The starting design is an antibody Fv that sits on a patch of helix, strand and loop in the Replication initiator A N-terminal domain-containing protein from Eubacterium.

Target: MLFDYFYGVEAEQYNFIRLPKLLMTQKEYCDISLESKLLYGLLLDRMSSSGKNKWVDEEERVYVIFPLTEIQKMMGVSKKKAMADLSELEEHGLIVRKHRGYRLPDVIYLMNLVA

Starting design: VH: QVQLVQSGAEVKKPGASVKVSCKASGYTSTLPRISWVRQAPGQGLEWMGVISSKGPPEYAQKLQGRVTMTTDTSTSTAYMELRSLRSDDTAVYYCARAAPYFLNVWGQGTTVTVSS VL: DIQMTQSPSSLSASVGDRVTITCRASEDILKILSWYQQKPGKAPKLLIYAASVLHTGVPSRFSGSGSGTDFTLTISSLQPEDFATYYCQQARNGWTFGQGTKLEIK

Backbone model:
């Protein structure tokens, strides 16, 4: 029944974006904005949903392609804000961005979180 | 651009205290994590501690009991106070923005001289 | 405390030389290791983090490698501006710096 209480296991009916708990619990990440933490989770989700051979570089490192316009739509933020959130993640060492040339899209490498 | 600007040089006598400030600009109103590192003349880098606006500071064990780190989020400023100064506390004191595992932005340094 | 030992303590080299500086941790630090460059009278500057990731704006002649306890900074072809002191730093448990490696012109 829509727009009602959850009954039993009904909460399990949703797909979820997995936000690593470490971003919320470890002091090393405490000064990262909530928006940027959400963006990291969105990047992880995009990475896991892509074909393995599609987004692997010459050194076999996994990357994602996530257009800025799509980030803006999913997060409900301006272009400036989406760019600021990406920069915040990069400045904290959580992503590495690489411009691959005029005809190639920018790529985003996610850095594994250390437990 | 993100910048850290520190307070000016200080000359102190043994037994006194010194408080160095570190103002962050180019960030939001939230002060980033700030680490303090000192360097005695002709010596290497010595980590002193780290503080954020969201938890207790963490100090190097060697300095525990003599150092206090605080923040003022309204002015985006971090402070490091070192008490009971000795001549071997003469050093350049740096603040640096602490990403989770590295120091990516450094202040210009503050020279503290402890002499009779 | 995790102790960080750099080798050598000082090194003389010529422009164009390949230089290797090592850093050894007293216990496993995974890849949680950074390299800094410091010129006299100036603040340190981040070169490399996560053992091998170049910080923005660092020339590609710098590279880092290693995992666990043994780490290496390599400069593939020395330039005049590379003569400085280099420090490694771990952040797995607490934060500690190596004692530094002074790179001088021969």
């Amino acid at each position: 029944m829509l727009f009602d209480y959850f009954y039993g296991v009904e909460a399990e009916q949703y797909n979820f974006i997995r936000l690593p708990k470490l971003l919320m619990t470890q002091k090393e990440y405490c000064d990262i904005s909530l928006e940027s933490k959400l963006l990291y989770g969105l990047l992880l989700d995009r990475m896991s949903s892509s074909g393995k051979n599609k987004w692997v570089d010459e050194e076999e490192r996994v990357y994602v392609i996530f257009p800025l316009t799509e980030i803006q739509k999913m997060m409900g933020v301006s272009k400036k804000k989406a760019m600021a959130d990406l920069s915040e993640l990069e400045e904290h060492g959580l992503i590495v961005r690489k411009h691959r040339g005029y005809r190639l899209p920018d790529v985003i490498y996610l850095m594994n979180l250390v437990a | 651009q993100v910048q850290l600007v520190q307070s000016g040089a200080e000359v102190k006598k043994p037994g006194a205290s010194v408080k160095v400030s570190c103002k962050a600009s180019g960030y939001t109103s939230t002060l980033p994590r700030i680490s303090w590192v000192r360097q005695a003349p002709g010596q290497g880098l010595e980590w002193m501690g780290v503080i954020s606006s969201k938890g207790p500071p963490e100090y190097a064990q060697k300095l525990q009991g003599r150092v206090t780190m605080t923040t003022d989020t309204s002015t985006s400023t971090a402070y490091m106070e070192l008490r009971s100064l000795r001549s071997d506390d003469t050093a350049v004191y740096y603040c640096a923005r602490a990403a989770p595992y590295f120091l990516n932005v450094w202040g210009q340094g503050t020279t503290v001289t402890v002499s009779s | 405390d995790i102790q960080m030992t750099q080798s050598p303590s000082s090194l003389s080299a010529s422009v164009g030389d390949r230089v290797t500086i090592t850093c050894r941790a007293s216990e496993d630090i995974l890849k949680i290791l950074s390299w800094y460059q410091q010129k006299p009278g100036k603040a340190p500057k981040l070169l490399i983090y996560a053992a091998s990731v170049l910080h923005t704006g660092v020339p590609s002649r710098f590279s880092g490698s290693g995992s666990g306890t043994d780490f290496t900074l390599t400069i593939s072809s020395l330039q005049p501006e590379d003569f400085a002191t280099y420090y490694c730093q771990q952040a797995r448990n607490g934060w500690t710096f190596g004692q530094g490696t002074k790179l001088e012109i021969k």

All structures and changes in binding here are predicted, not measured. Numbering runs sequentially along each chain, without an antibody scheme.

Heavy-chain R33 and K54 meet the target between E28 and D31. Heavy-chain CDR-H3 gathers around target H92, while light-chain Y49 and V53 rest against target G93 and V96.

Round 1 changes heavy-chain F to Y at position 102 and N to D at 104, plus light-chain Y to F at 49. For predicted binding, this is strongly detrimental. The original aromatic rings flank target G93, and the asparagine hydrogen-bonds to the backbone of target E91. The variant cannot be placed reliably, so the cause is unclear. The starting design remains the working design.

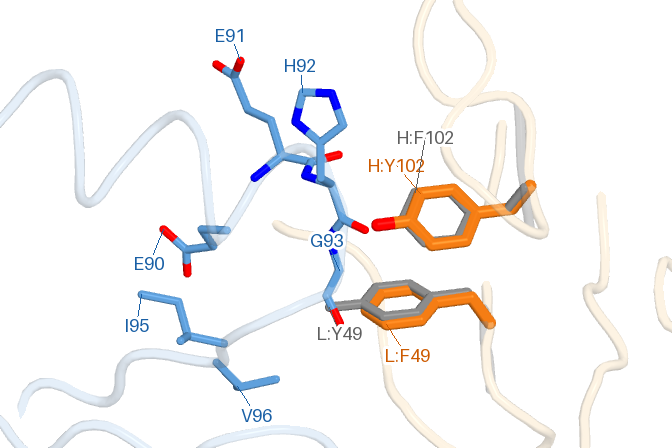
Light-chain Y to F at 49 and heavy-chain F to Y at 102, overlaid on the earlier pose near target H92 and G93, with old side chains gray, new ones orange and target residues blue. Each close-up shows one of several predicted models, with close polar atoms joined by dashes; the text counts only contacts that most of the models share.

In round 2, carrying heavy-chain S to L at position 52 and light-chain L to M at 30, the binder is severely impaired in modelled binding. The old residues only graze target C30 and V114, respectively. Leucine may crowd the serine's site, but no dependable pose supports that guess.

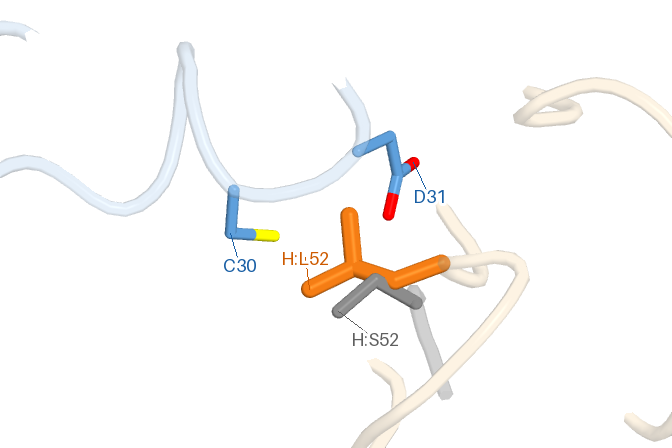
Heavy-chain S to L at 52, beside target C30 and D31.

Round 3 takes on heavy-chain K to I at position 54 and G to P at 55, and the result is a predicted improvement in binding. Lysine's hydrogen bond to the backbone of target C30 gives way to isoleucine packing against target K27 and C30. Heavy-chain P55 and P56 both gain backbone hydrogen bonds to target K27, perhaps because proline stiffens the loop in a suitable shape. Both mutations join the working design.

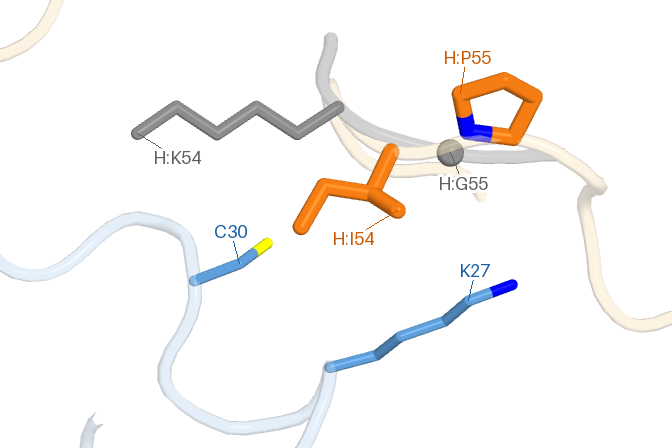
Heavy-chain K to I at 54 and G to P at 55, beside target K27 and C30.

In round 4, swap in heavy-chain N to R at position 104 and light-chain V to Y at 53, and the binder is predicted to end up far weaker. Asparagine bonds to the backbone of target E91, and valine lies against target V96. Both replacements are much bulkier and may not fit, and no clear binding arrangement emerges.

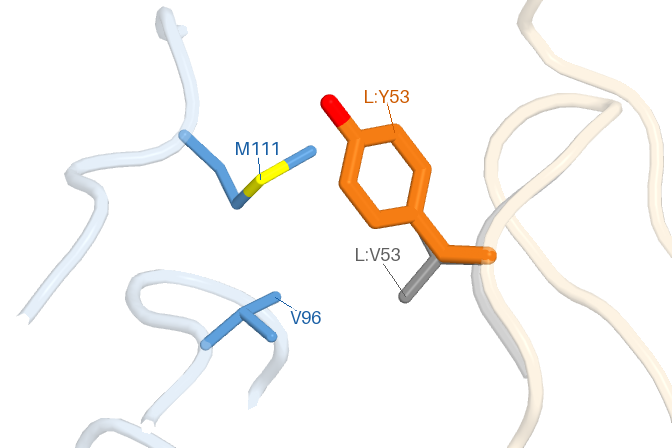
Light-chain V to Y at 53, overlaid on the earlier pose near target V96 and M111.

For round 5, our model suggests that heavy-chain R to I at position 33 with F to S at 102 greatly hinders recognition. The arginine lies across target E28, C30 and D31, with hydrogen bonds to E28 and D31, while the phenylalanine covers target H92 and G93. Shrinking both plausibly loosens both halves of the site, and the variant has no trustworthy placement.

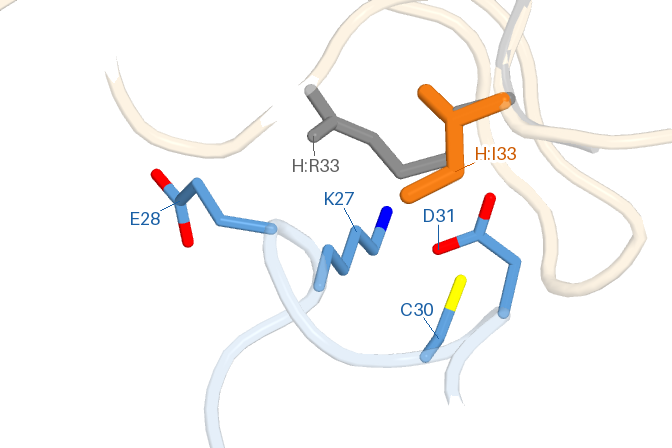
Heavy-chain R to I at 33, overlaid on the earlier pose near target E28, C30 and D31.

Round 6 brings heavy-chain I to G at position 54 and P to V at 100, and in silico affinity is about on par with the working design. Glycine gives up isoleucine's packing, but heavy-chain P55 now leans on target K27 and C30, possibly compensating. The backbone hydrogen bonds to target K27 disappear. Valine keeps proline's contacts with target Y29 and H92 but loses E28. Neither mutation is kept.

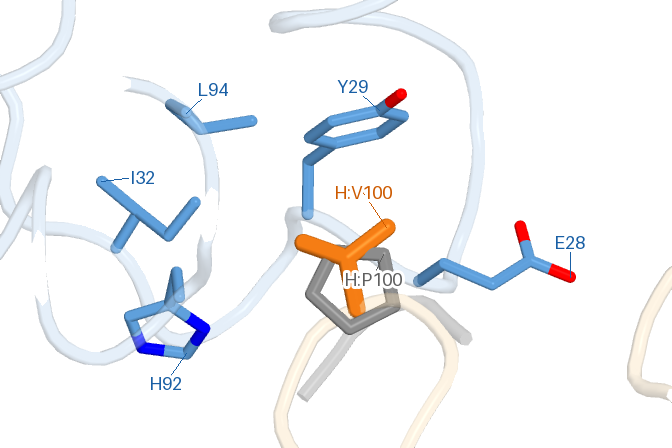
Heavy-chain P to V at 100, beside target E28, Y29 and H92.

Round 7 pairs heavy-chain R to N at position 33 with light-chain Y to S at 49, which is highly detrimental as far as computed binding goes. No convincing complex forms. Asparagine probably cannot span target E28 to D31 as arginine does, and serine lacks the ring that rests on target G93.

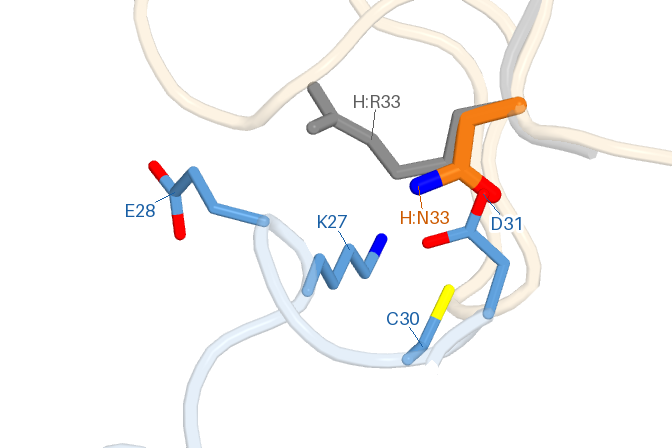
Heavy-chain R to N at 33, overlaid on the earlier pose near target E28, C30 and D31.

With round 8's heavy-chain P to T at position 32, P to L at 56 and F to Y at 102, predicted binding is badly impaired. In the working design, the first proline brushes target D31, the second bonds through its backbone to target K27, and the phenylalanine covers target H92 and G93. The variant's pose is unresolved. Tyrosine at 102 also features in round 1, so its hydroxyl may be unwelcome, though neither round isolates it.

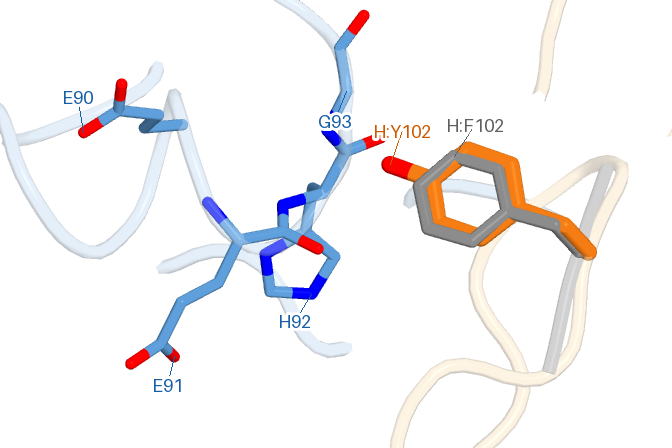
Heavy-chain F to Y at 102, overlaid on the earlier pose near target H92 and G93.

Were the binder to take on round 9's heavy-chain L to R at position 31 and A to K at 98, the expected result would be a large loss of binding. Both original residues lightly touch target D31. Positive charges might seem to suit an aspartate, but the variant finds no settled position, perhaps for lack of room.

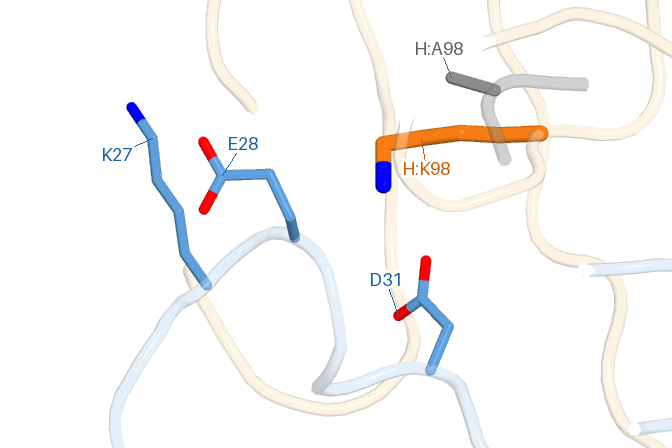
Heavy-chain A to K at 98, beside target K27, E28 and D31.

Round 10 swaps in heavy-chain Y to R at position 101, with light-chain I to L at 32 and S to D at 52, and the binder comes out stronger in the model. Tyrosine's hydrogen bond to target Y29 is replaced by a salt bridge from arginine to target E28. Neither light-chain position holds a steady contact before or after, so the charge pair is the likeliest explanation, though it is not tested alone. All three mutations are carried forward.

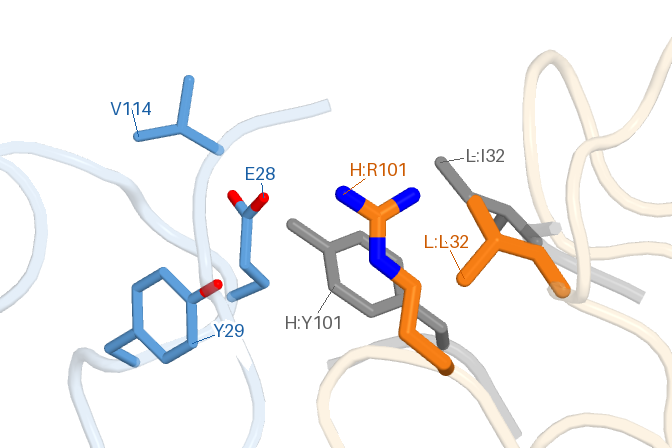
Heavy-chain Y to R at 101 and light-chain I to L at 32, with target E28, Y29 and V114.

In round 11, the model suggests that heavy-chain L to F at position 31 with light-chain G to T at 94 enhances recognition. Phenylalanine, like leucine, only skims target D31, and light-chain position 94 makes no lasting contact either way. Heavy-chain T30 newly packs against target D31, so the benefit may come indirectly, through a shift in CDR-H1. Both mutations are kept.

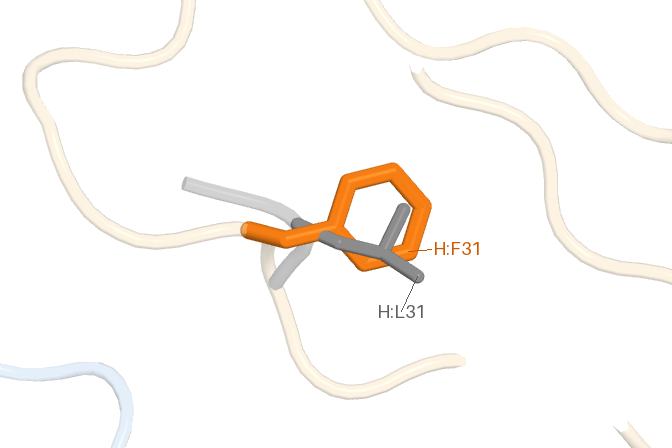
Heavy-chain L to F at 31, with no target residue close enough to draw.

Round 12 makes heavy-chain F to L at position 31 and P to G at 55, and computed affinity declines relative to the working design. These reversions remove the proline's backbone hydrogen bond to target K27 and the packing of heavy-chain T30 on target D31. That fits a loop-shaping role for either residue, without separating them.

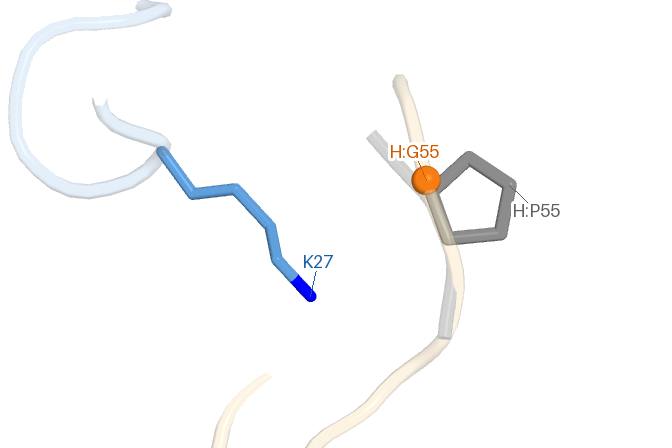
Heavy-chain P to G at 55, beside target K27.

In round 13, heavy-chain T to N at position 30 with P to R at 32 is detrimental to predicted binding. Asparagine loses threonine's packing on target D31, and the new arginine only grazes target D31 and H92. Heavy-chain S53 gains a hydrogen bond to target D31, but heavy-chain R33 slips off target C30 and heavy-chain R97 loses its hydrogen bond to target H92. The losses apparently outweigh the gain.

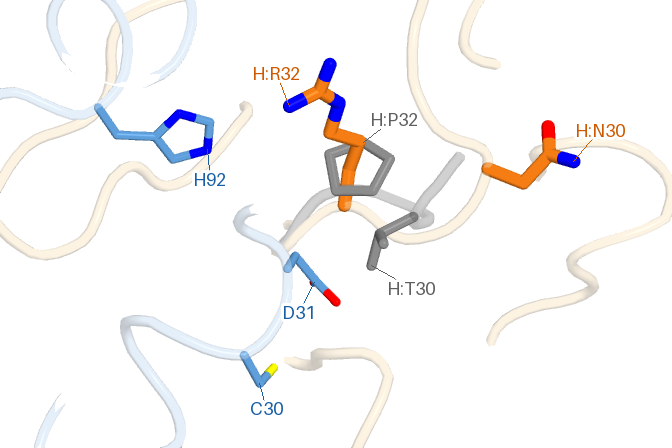
Heavy-chain P to R at 32 and T to N at 30, beside target C30, D31 and H92.

Carrying round 14's heavy-chain P to L at position 32 and R to E at 33, the binder is greatly impaired in modelled binding. The proline hardly meets the target, whereas the arginine lies against target E28 and D31. Glutamate there would plausibly be repelled, although no reliable pose shows it.

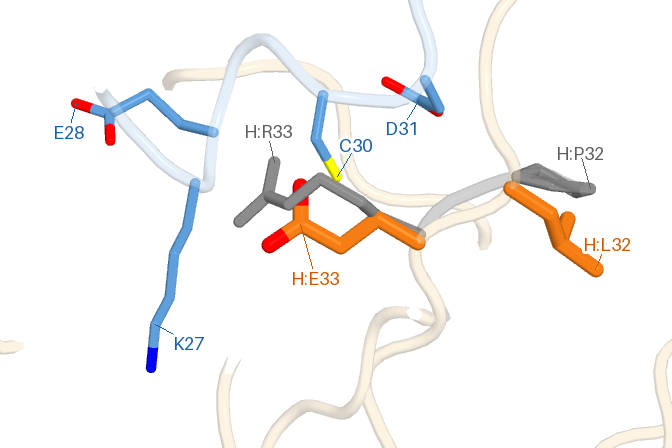
Heavy-chain R to E at 33 and P to L at 32, overlaid on the earlier pose near target E28, C30 and D31.

Round 15 takes on heavy-chain F to H at position 31 and P to L at 100, plus light-chain A to V at 50, and the predicted result is a steep loss of binding. The proline nestles against target E28, Y29 and H92, while the phenylalanine and alanine just reach target D31 and M111. Valine at heavy-chain 100 is tolerated in round 6, so leucine may be too large, but the pose is uncertain and either other mutation could be responsible.

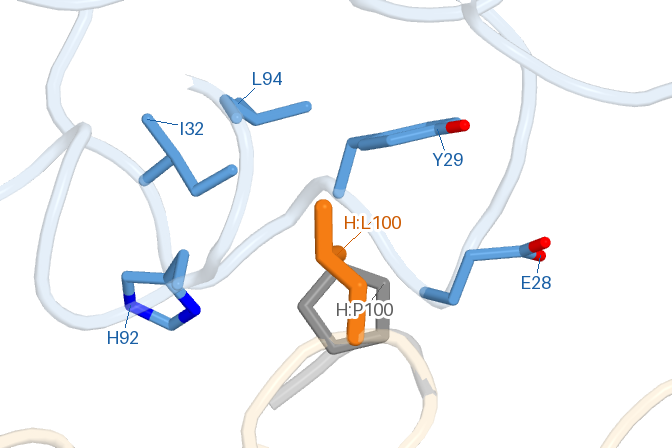
Heavy-chain P to L at 100, beside target E28, Y29 and H92.

In round 16, swap in heavy-chain R to E at position 33 and I to N at 54, and the binder is expected to be much weaker. It has no well-defined placement. An acid again replaces the arginine facing target E28 and D31, and a polar side chain replaces the isoleucine against target K27 and C30. Since round 6 tolerates losing that isoleucine, the charge reversal is the stronger suspect.

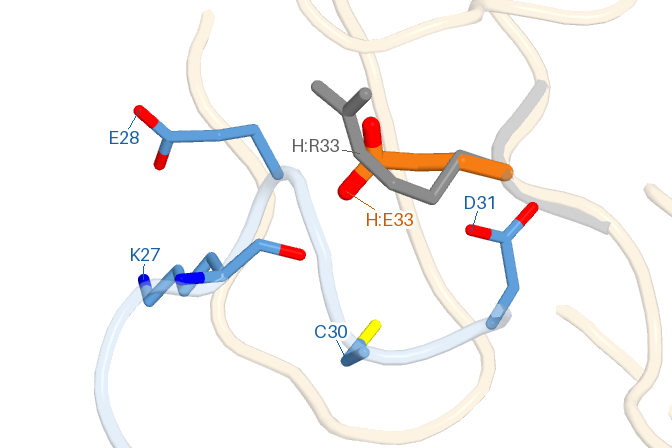
Heavy-chain R to E at 33, overlaid on the earlier pose near target E28, C30 and D31.

For round 17, our model suggests that heavy-chain T to S at position 28 with F to E at 102 sharply hinders recognition. Serine picks up only a glancing contact with target E88. Glutamate scarcely reaches target H92 and G93, where phenylalanine packs, and light-chain V53 comes away from target V96. Trading a flat, nonpolar ring for a charge probably undermines this side of the interface.

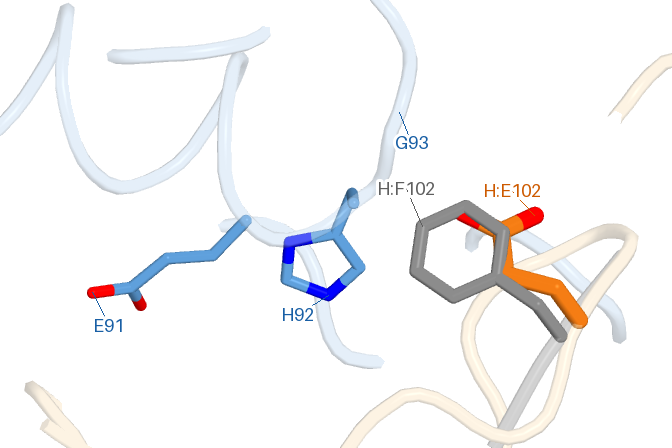
Heavy-chain F to E at 102, beside target E91, H92 and G93.

The best design combines the mutations of rounds 3, 10 and 11. It is predicted to bind far better than the start, with moderate confidence in its modelled interface.

Final design: VH: QVQLVQSGAEVKKPGASVKVSCKASGYTSTFPRISWVRQAPGQGLEWMGVISSIPPPEYAQKLQGRVTMTTDTSTSTAYMELRSLRSDDTAVYYCARAAPRFLNVWGQGTTVTVSS VL: DIQMTQSPSSLSASVGDRVTITCRASEDILKLLSWYQQKPGKAPKLLIYAADVLHTGVPSRFSGSGSGTDFTLTISSLQPEDFATYYCQQARNTWTFGQGTKLEIK

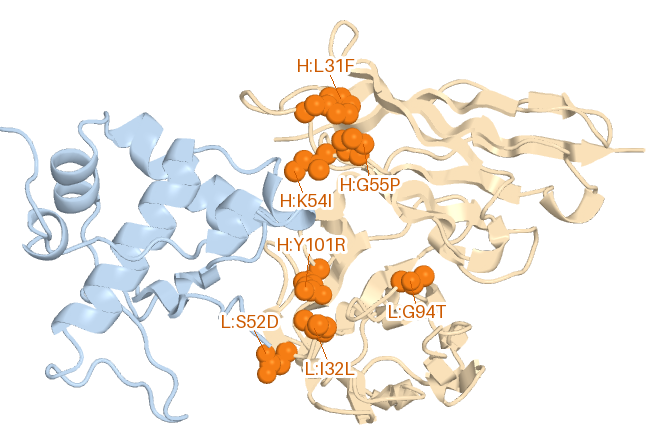
The whole final complex, with the target pale blue, the binder pale orange and side chains that differ from the start as orange spheres.

The predictions favor a binder that holds two neighboring patches, although mutations always come in groups, so individual preferences are inferred. At target K27 to D31, they favor arginine at heavy-chain 33 and 101 against the acidic residues. They also favor heavy-chain I54, P55 and P56 for packing and backbone hydrogen bonds around target K27, and heavy-chain T30, with F31 beside it, at target D31.

At target E91 to V96, they favor keeping heavy-chain R97, compact side chains at 99 and 100, phenylalanine at 102 and a hydrogen-bonding asparagine at 104, supported by light-chain Y49 and V53. They argue against shortening heavy-chain R33 or reversing its charge, making heavy-chain 102 more polar, and adding long, charged side chains merely because an opposite charge lies nearby.